# An antibody Fv against a Campylobacter XRE-family regulator

The target is an XRE-family transcriptional regulator from Campylobacter: MPGINYKDVLKEQLKDEEFKKEYDTLKDEFDLLNGLLKARNEANLTQASLAAKMGIKQSAVARIESGKLDIKYSTILSYLNACGKKIAII

The starting Fv, with each chain numbered sequentially, is: VH: EVQLVQSGAEVKKPGASVKVSCKASGYTFTDSAMHWVRQAPGQGLEWIGYILPDDGETTYRRKFQGRVTMTADTSTSTVYMELSSLRSEDTAVYYCARLSNETFVLDYWGQGTLVTVSS VL: DVQVTQSPSSLSASVGDRVTITCRSSQSHKDIEGNDTLSWYLHKPGKAPQLLIYEASTRASGVPDRFSGSGSGTDFTLTISSLQPEDFATYYCQQRDRLRLTFGQGTKVEIK

In silico complex, binder last:
């Protein structure tokens, strides 16, 4: 886009310690959600079949994957276990 | 429309086995758990267990553990419940019921299969 | 092990009566959205059970509004505001813990 480069604006904002903390938090949450989606896809599960394995409604899986539901740690574990995945700290 | 059609009534002797079928139609068979529930004469509803047709995962109520086996055939959209070592107290109407993946309730039930165990 | 107890075990009532049935669960079960996983079913001899109420208070499609559910946690109530001839049946509450189901022993509503 002519006139303003979004990435240049973001680079300047990331020099602010308060803005950088906020941005990193959002990125980590996005990366987690993408990891969940990848796990389900690799398990060849639909939202419906994953929901059945977790013992929750299909709409709850959809909300988890969209980030609209406040997720407990136990829910993340249940999701990943149903997909045959484990959490690792690296 | 969702339909669950069960196999016909059975008369068995004590110690035998029975296998009841439940054919599903009108929905995606692998998206929902299928439960089995029975009612003996003069008794209440009793949950037996469920099967997830997607991968065949089962869970049984402890009192039936070791005597019940549930299987699913995705090519015919049919679940089966086999109960072995039959006793007279196993005389009951056996129902299959779908657990809705939207509301997580037993929203559709088969017509029931009477199993009679007598000498 | 979850235990689910209904009260009363049976009752006699007339058409037009208000009927109240209680259900007590030994443990509280809620889904990940905080909804109670308690349902009510109606069962008549020779017919499959019929869903009335789910998530403690939500009426199933096609269920008349004389049926209402209330309560939370471990104590729940089914109310029939004005009993009709077709309402004489046995009523069951059912607790769900993920995919495990536990039925109450049932409450038989008989004509007086």
């Amino acid at each position: 886009m002519p006139g303003i480069n979004y990435k240049d604006v973001l680079k300047e904002q990331l020099k602010d310690e308060e803005f950088k903390k906020e941005y990193d938090t959002l990125k980590d949450e996005f990366d987690l959600l993408n990891g969940l989606l990848k796990a389900r896809n690799e398990a060849n599960l639909t939202q419906a079949s994953l929901a059945a394995k977790m013992g929750i409604k299909q709409s709850a899986v959809a909300r988890i994957e969209s980030g609209k539901l406040d997720i407990k740690y136990s829910t993340i574990l249940s999701y990943l276990n149903a997909c045959g995945k484990k959490i690792a700290i690296i | 429309e969702v339909q669950l059609v069960q196999s016909g009534a059975e008369v068995k002797k004590p110690g035998a086995s029975v296998k009841v079928s439940c054919k599903a139609s009108g929905y995606t068979f692998t998206d929902s758990a299928m439960h089995w529930v029975r009612q003996a004469p003069g008794q209440g509803l009793e949950w037996i267990g469920y099967i997830l047709p997607d991968d065949g995962e089962t869970t049984y109520r402890r009192k039936f553990q070791g005597r019940v086996t549930m299987t699913a055939d995705t090519s015919t959209s049919t679940v089966y419940m086999e109960l072995s070592s039959l006793r007279s107290e196993d005389t009951a109407v056996y129902y299959c019921a779908r657990l809705s993946n939207e509301t997580f309730v037993l929203d559709y039930w088969g017509q029931g299969t009477l199993v009679t165990v007598s000498s | 092990d979850v235990q689910v107890t209904q009260s009363p075990s049976s009752l006699s009532a007339s058409v037009g009566d208000r009927v109240t049935i209680t259900c007590r669960s030994s443990q509280s079960h809620k889904d990940i959205e905080g909804n109670d996983t308690l349902s009510w079913y109606l069962h008549k001899p020779g017919k499959a059970p019929q869903l009335l109420i789910y998530e403690a208070s939500t009426r199933a499609s096609g269920v008349p509004d004389r049926f209402s559910g209330s309560g939370s946690g471990t104590d729940f109530t089914l109310t029939i505001s004005s009993l009709q001839p077709e309402d004489f049946a046995t009523y069951y509450c059912q607790q769900r813990d993920r995919l495990r189901l536990t039925f109450g022993q049932g409450t038989k509503v008989e004509i007086k």

All structures and binding effects described here are computed predictions; none has been measured.

## Light-chain CDR1 and heavy-chain CDR3

Relative to the starting design, light-chain Glu33Asp gives a binder predicted to be equivalent. The shorter acid keeps the salt bridge to target Arg63, although neighbouring light-chain Ile32 loses its packing against target Ile56 and Ala60. The starting sequence remains the working design.

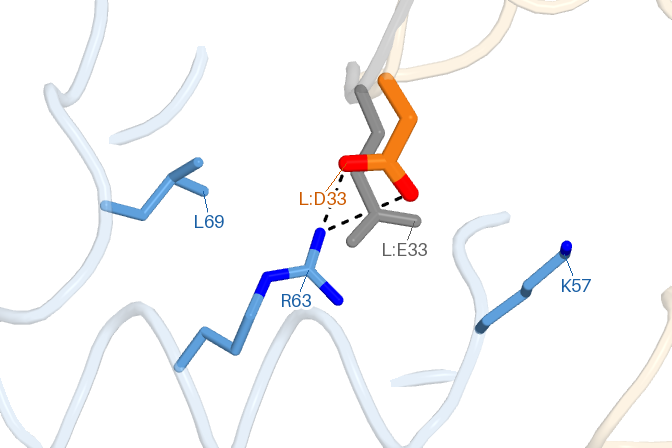
Light-chain Glu33Asp near target Lys57 and Arg63, with the old side chain gray, the new one orange and target residues blue. Throughout, dashed lines are the polar contacts of just the one model drawn; only those that persist from model to model count as bonds in the text.

The candidate combining heavy-chain Phe104Met/light-chain Ile32Glu shows greatly improved predicted binding and becomes the working design. Methionine lies against the target's Gly55, Ile56 and Lys57 loop, as phenylalanine did, while glutamate only grazes target Ile56, giving up isoleucine's packing there and on Ala60. These contacts do not explain the gain, though a flexible side chain may follow the loop better than a rigid ring.

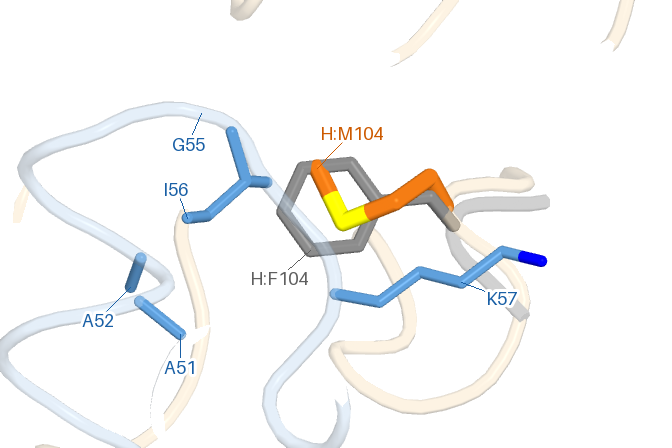
Heavy-chain Phe104Met beside target Gly55, Ile56 and Lys57.

The computed verdict on light-chain Glu32Ile is essentially unchanged binding. Isoleucine recovers its hydrophobic contact with target Ile56 and Ala60 to no evident benefit, so Glu32 stays. Because this candidate differs from the start only by heavy-chain Met104, it assigns the preceding gain to the methionine.

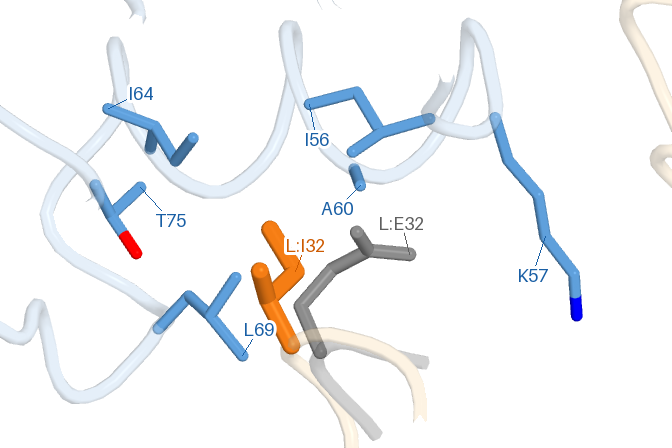
Light-chain Glu32Ile facing target Ile56, Lys57 and Ala60.

Compared with the working design, heavy-chain Phe104Met's reversal paired with a light-chain mutation, Met104Phe/Arg98Phe, makes a far poorer predicted binder. Heavy-chain Phe104 touches the same loop as methionine. Light-chain Phe98 rests on target Met54 and Gly55, replacing arginine's hydrogen bond to the Met54 backbone, and light-chain Arg96 loses its bond to the Gly55 backbone. New hydrogen bonds elsewhere, to target Ser49 and Lys57, do not compensate. Losing methionine probably accounts for much of the decline, though Phe98 may contribute.

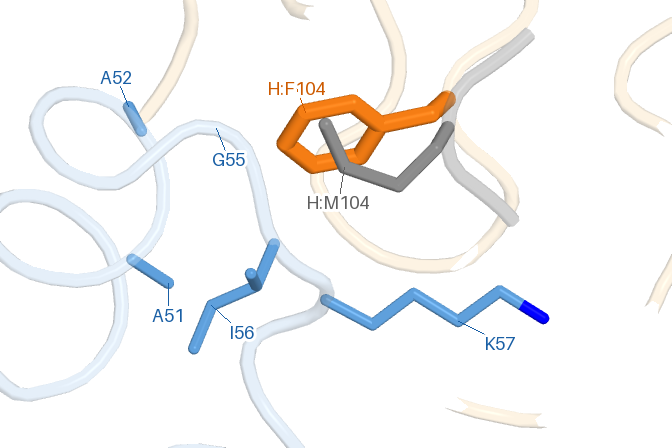
Heavy-chain Met104Phe against the target loop from Gly55 to Lys57.

## The light-chain acids near target Lys57

The light-chain Glu33Asp/Arg98Gly variant shows about the same modelled binding and is not kept. In the working design, Glu33 pairs with target Lys57; aspartate reaches both Lys57 and Arg63. Glycine forfeits the hydrogen bond to the target Met54 backbone. Either both effects are small or they cancel.

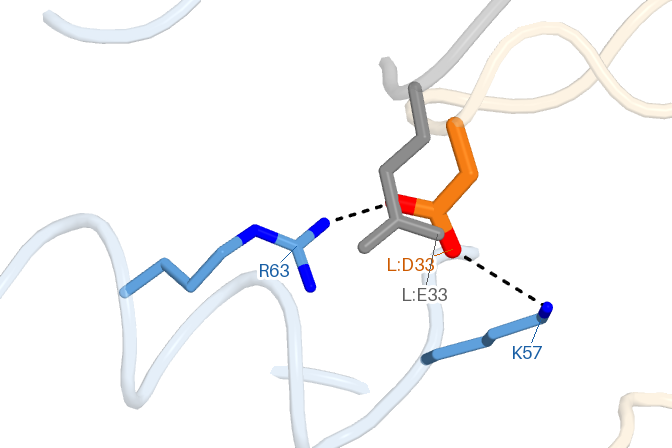
Light-chain Glu33Asp with target Lys57 and Arg63.

For light-chain Asp31Ser/Glu33Arg, the predicted verdict is sharply reduced binding. Both original acids form salt bridges with target Lys57. The mutant cannot be placed reliably on the target, so its contacts are unknown, but removing these negative charges and adding a positive one near a lysine is plausibly unfavourable. The acids stay.

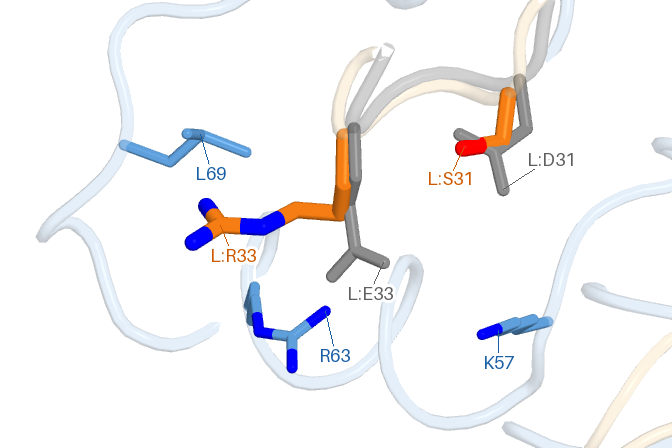
Light-chain Asp31Ser/Glu33Arg with target Lys57, Arg63 and Leu69.

## The heavy chain along the target's Ala48 to Met54 helix

Against the working design, heavy-chain Asn101Thr makes a better predicted binder and is carried forward. The main-chain hydrogen bond with target Gln58 persists, and threonine adds packing against target Ala51 and Ala52. Its methyl group probably suits this small nonpolar patch better than asparagine's amide.

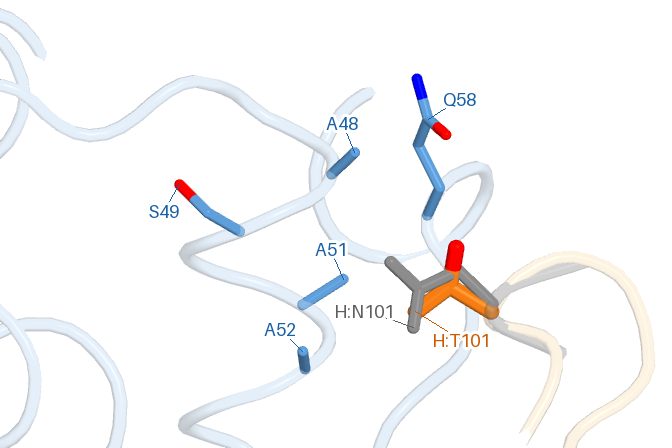
Heavy-chain Asn101Thr beside target Ala51, Ala52 and Gln58.

The heavy-chain Leu52Phe/light-chain Glu32Leu candidate shows much weaker computed binding and is set aside. Phenylalanine adds target Ser49 to leucine's contacts with Ala52 and Lys53, but heavy-chain Thr101 loses target Ala51. Light-chain Glu32, which by now lies against target Ile56 and Ala60 and bonds to the Lys57 backbone, gives way to a leucine touching Ile56 and Thr75. Light-chain Asp31 also loses its salt bridge. Crowding by the ring, loss of polar contacts, or both could be responsible.

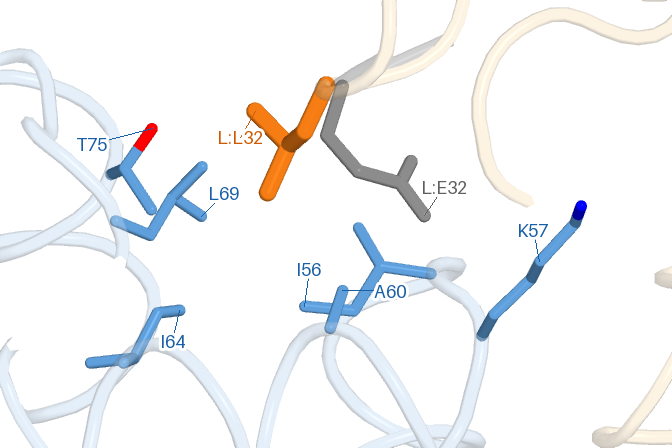
Light-chain Glu32Leu among target Ile56, Lys57, Ala60 and Thr75.

The verdict on heavy-chain Asp54His/Thr103Asp is improved predicted binding, and both mutations join the working design. Where Asp54 only brushes target Leu45, histidine packs against it and hydrogen-bonds to the target Asn44 backbone. Position 103 scarcely meets target Lys57 with either side chain, although an acid could attract it from a distance. Histidine offers the more visible explanation, but neither mutation is tested alone.

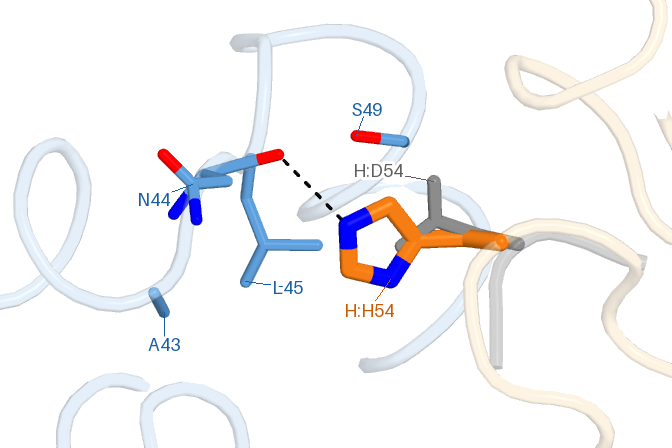
Heavy-chain Asp54His next to target Asn44 and Leu45.

## The CDR1 loops and light-chain CDR3

Relative to this working design, light-chain Glu33Asp/Asn35Asp is expected to bind equivalently and is not adopted. Asp33 keeps the salt bridge to target Lys57 and adds Arg63, while Asp35 turns a marginal contact with Lys57 into an ion pair. That lysine already has acidic partners, so another may barely repay the cost of shedding water.

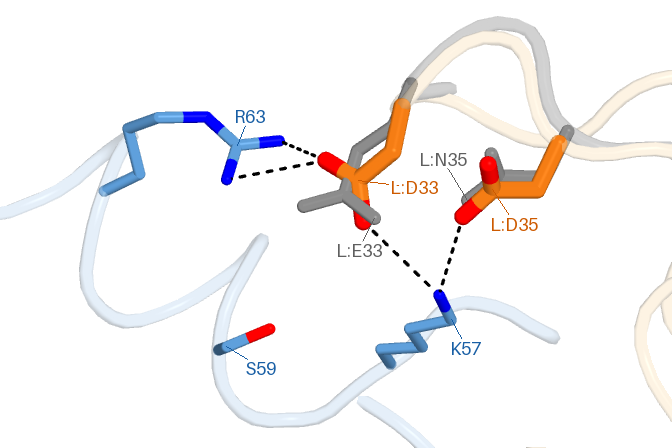
Light-chain Glu33Asp/Asn35Asp near target Lys57, Ser59 and Arg63.

The heavy-chain Asp31Glu variant shows little change in predicted binding. Either acid hydrogen-bonds to target Thr46 and rests on Ala48. Glutamate's extra reach to target Ser49 brings no apparent advantage, and aspartate remains.

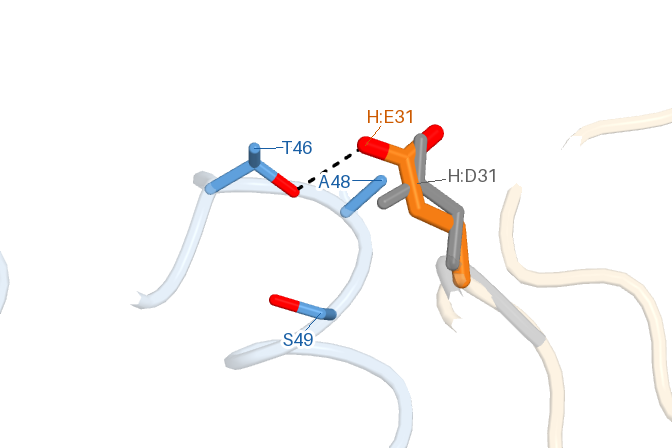
Heavy-chain Asp31Glu beside target Thr46, Ala48 and Ser49.

For heavy-chain Ser32Leu/light-chain Arg98Ala, the modelled verdict is unchanged binding, and neither is retained. Leucine, like serine, hardly reaches target Ala52. Alanine drops arginine's hydrogen bond to the target Met54 backbone and only skims Gly55, suggesting that this bond contributes little.

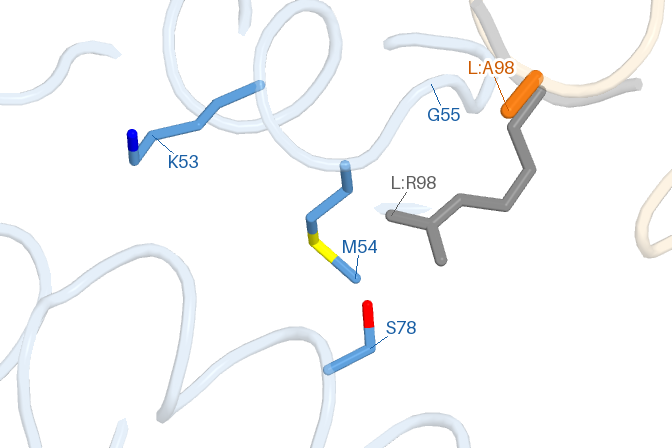
Light-chain Arg98Ala near target Met54 and Gly55.

## Around the target's Gly55 to Lys57 loop

Set against the working design, heavy-chain Asp55Ser/Met104Leu makes a poorer predicted binder and is dropped. Serine loses the salt bridge to target Lys53, and leucine keeps target Ile56 and Lys57 but misses Gly55. Heavy-chain Thr101 also shifts from target Ala51 and Ala52 to Ala48, gaining a hydrogen bond to Gln58. The missing charge and the branched side chain are both plausible causes.

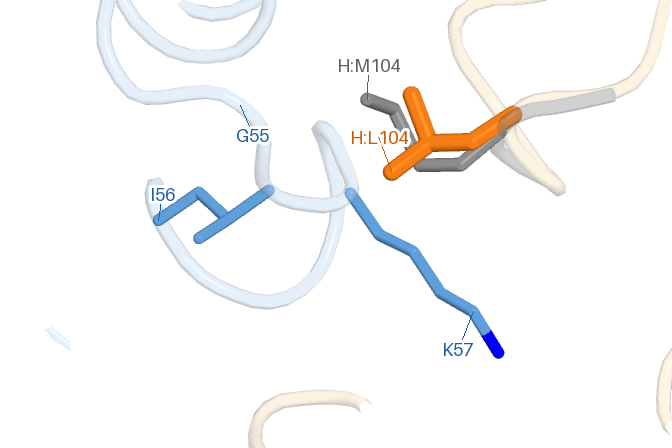
Heavy-chain Met104Leu with target Gly55, Ile56 and Lys57.

The light-chain Glu32Phe/Glu33Asp candidate shows comparable computed binding, leaving the working design as it is. Phenylalanine exchanges glutamate's contacts with target Ile56 and the Lys57 backbone for Ile64, Leu69 and Thr75, retaining Ala60. Asp33 pairs with target Arg63 instead of Lys57. The new hydrophobic contact may simply offset what is lost.

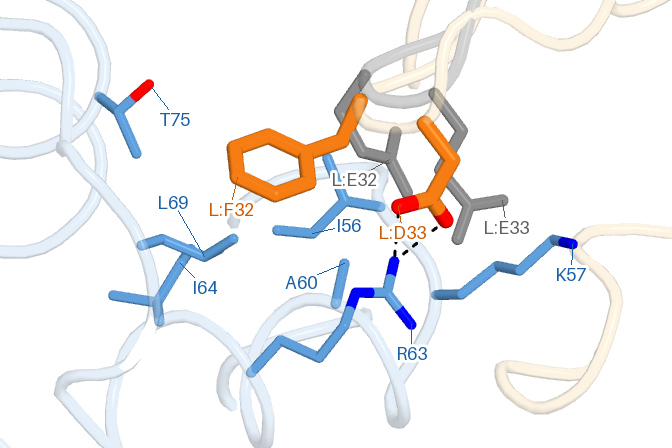
Light-chain Glu32Phe/Glu33Asp among target Lys57, Ala60, Arg63, Ile64, Leu69 and Thr75.

The predicted verdict on light-chain Arg98Val is unchanged binding, so arginine stays. Valine makes only glancing contact with target Met54 and Gly55. As a single mutation, it gives more direct evidence that arginine's hydrogen bond to the target backbone is dispensable.

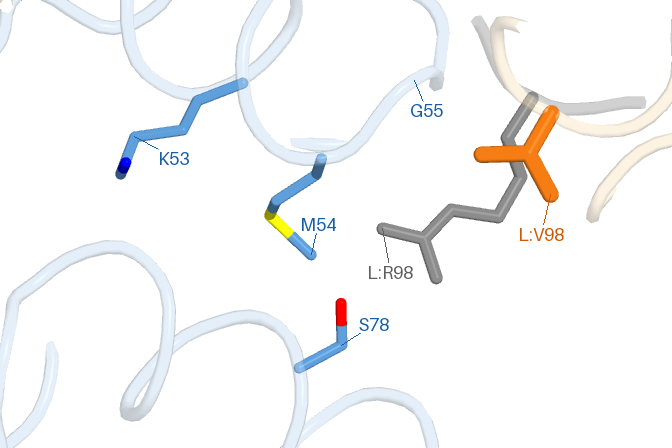
Light-chain Arg98Val beside target Met54 and Gly55.

## The whole interface

The best design carries heavy-chain Asp54His/Asn101Thr/Thr103Asp/Phe104Met and light-chain Ile32Glu. It is predicted to bind far better than the start, with a confidently modelled interface.

Its sequence is: VH: EVQLVQSGAEVKKPGASVKVSCKASGYTFTDSAMHWVRQAPGQGLEWIGYILPHDGETTYRRKFQGRVTMTADTSTSTVYMELSSLRSEDTAVYYCARLSTEDMVLDYWGQGTLVTVSS VL: DVQVTQSPSSLSASVGDRVTITCRSSQSHKDEEGNDTLSWYLHKPGKAPQLLIYEASTRASGVPDRFSGSGSGTDFTLTISSLQPEDFATYYCQQRDRLRLTFGQGTKVEIK

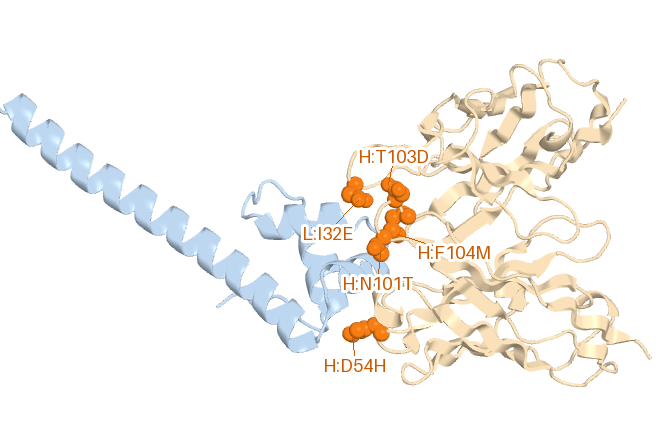
The final complex, with the target pale blue, the binder pale orange and side chains that differ from the start as orange spheres.

Above all, the predictions favor flexible methionine at heavy-chain 104, against the target's Gly55 to Lys57 loop. They also favor compact threonine at heavy-chain 101 over target Ala51 and Ala52, and heavy-chain His54, beside target Asn44 and Leu45, together with heavy-chain Asp103.

Paired mutations argue, less directly, for keeping acids opposite the target's lysines: heavy-chain 55 at Lys53, and light-chain 31 and 33 at Lys57. A further light-chain acid at 35 brings no evident gain. Light-chain 32 and 98 accept several kinds of side chain, and either acid serves at heavy-chain 31 or light-chain 33.

The clearest thing to avoid is phenylalanine at heavy-chain 104. The predictions also disfavor the combinations that put phenylalanine at heavy-chain 52, leucine at heavy-chain 104 or a positive charge at light-chain 33.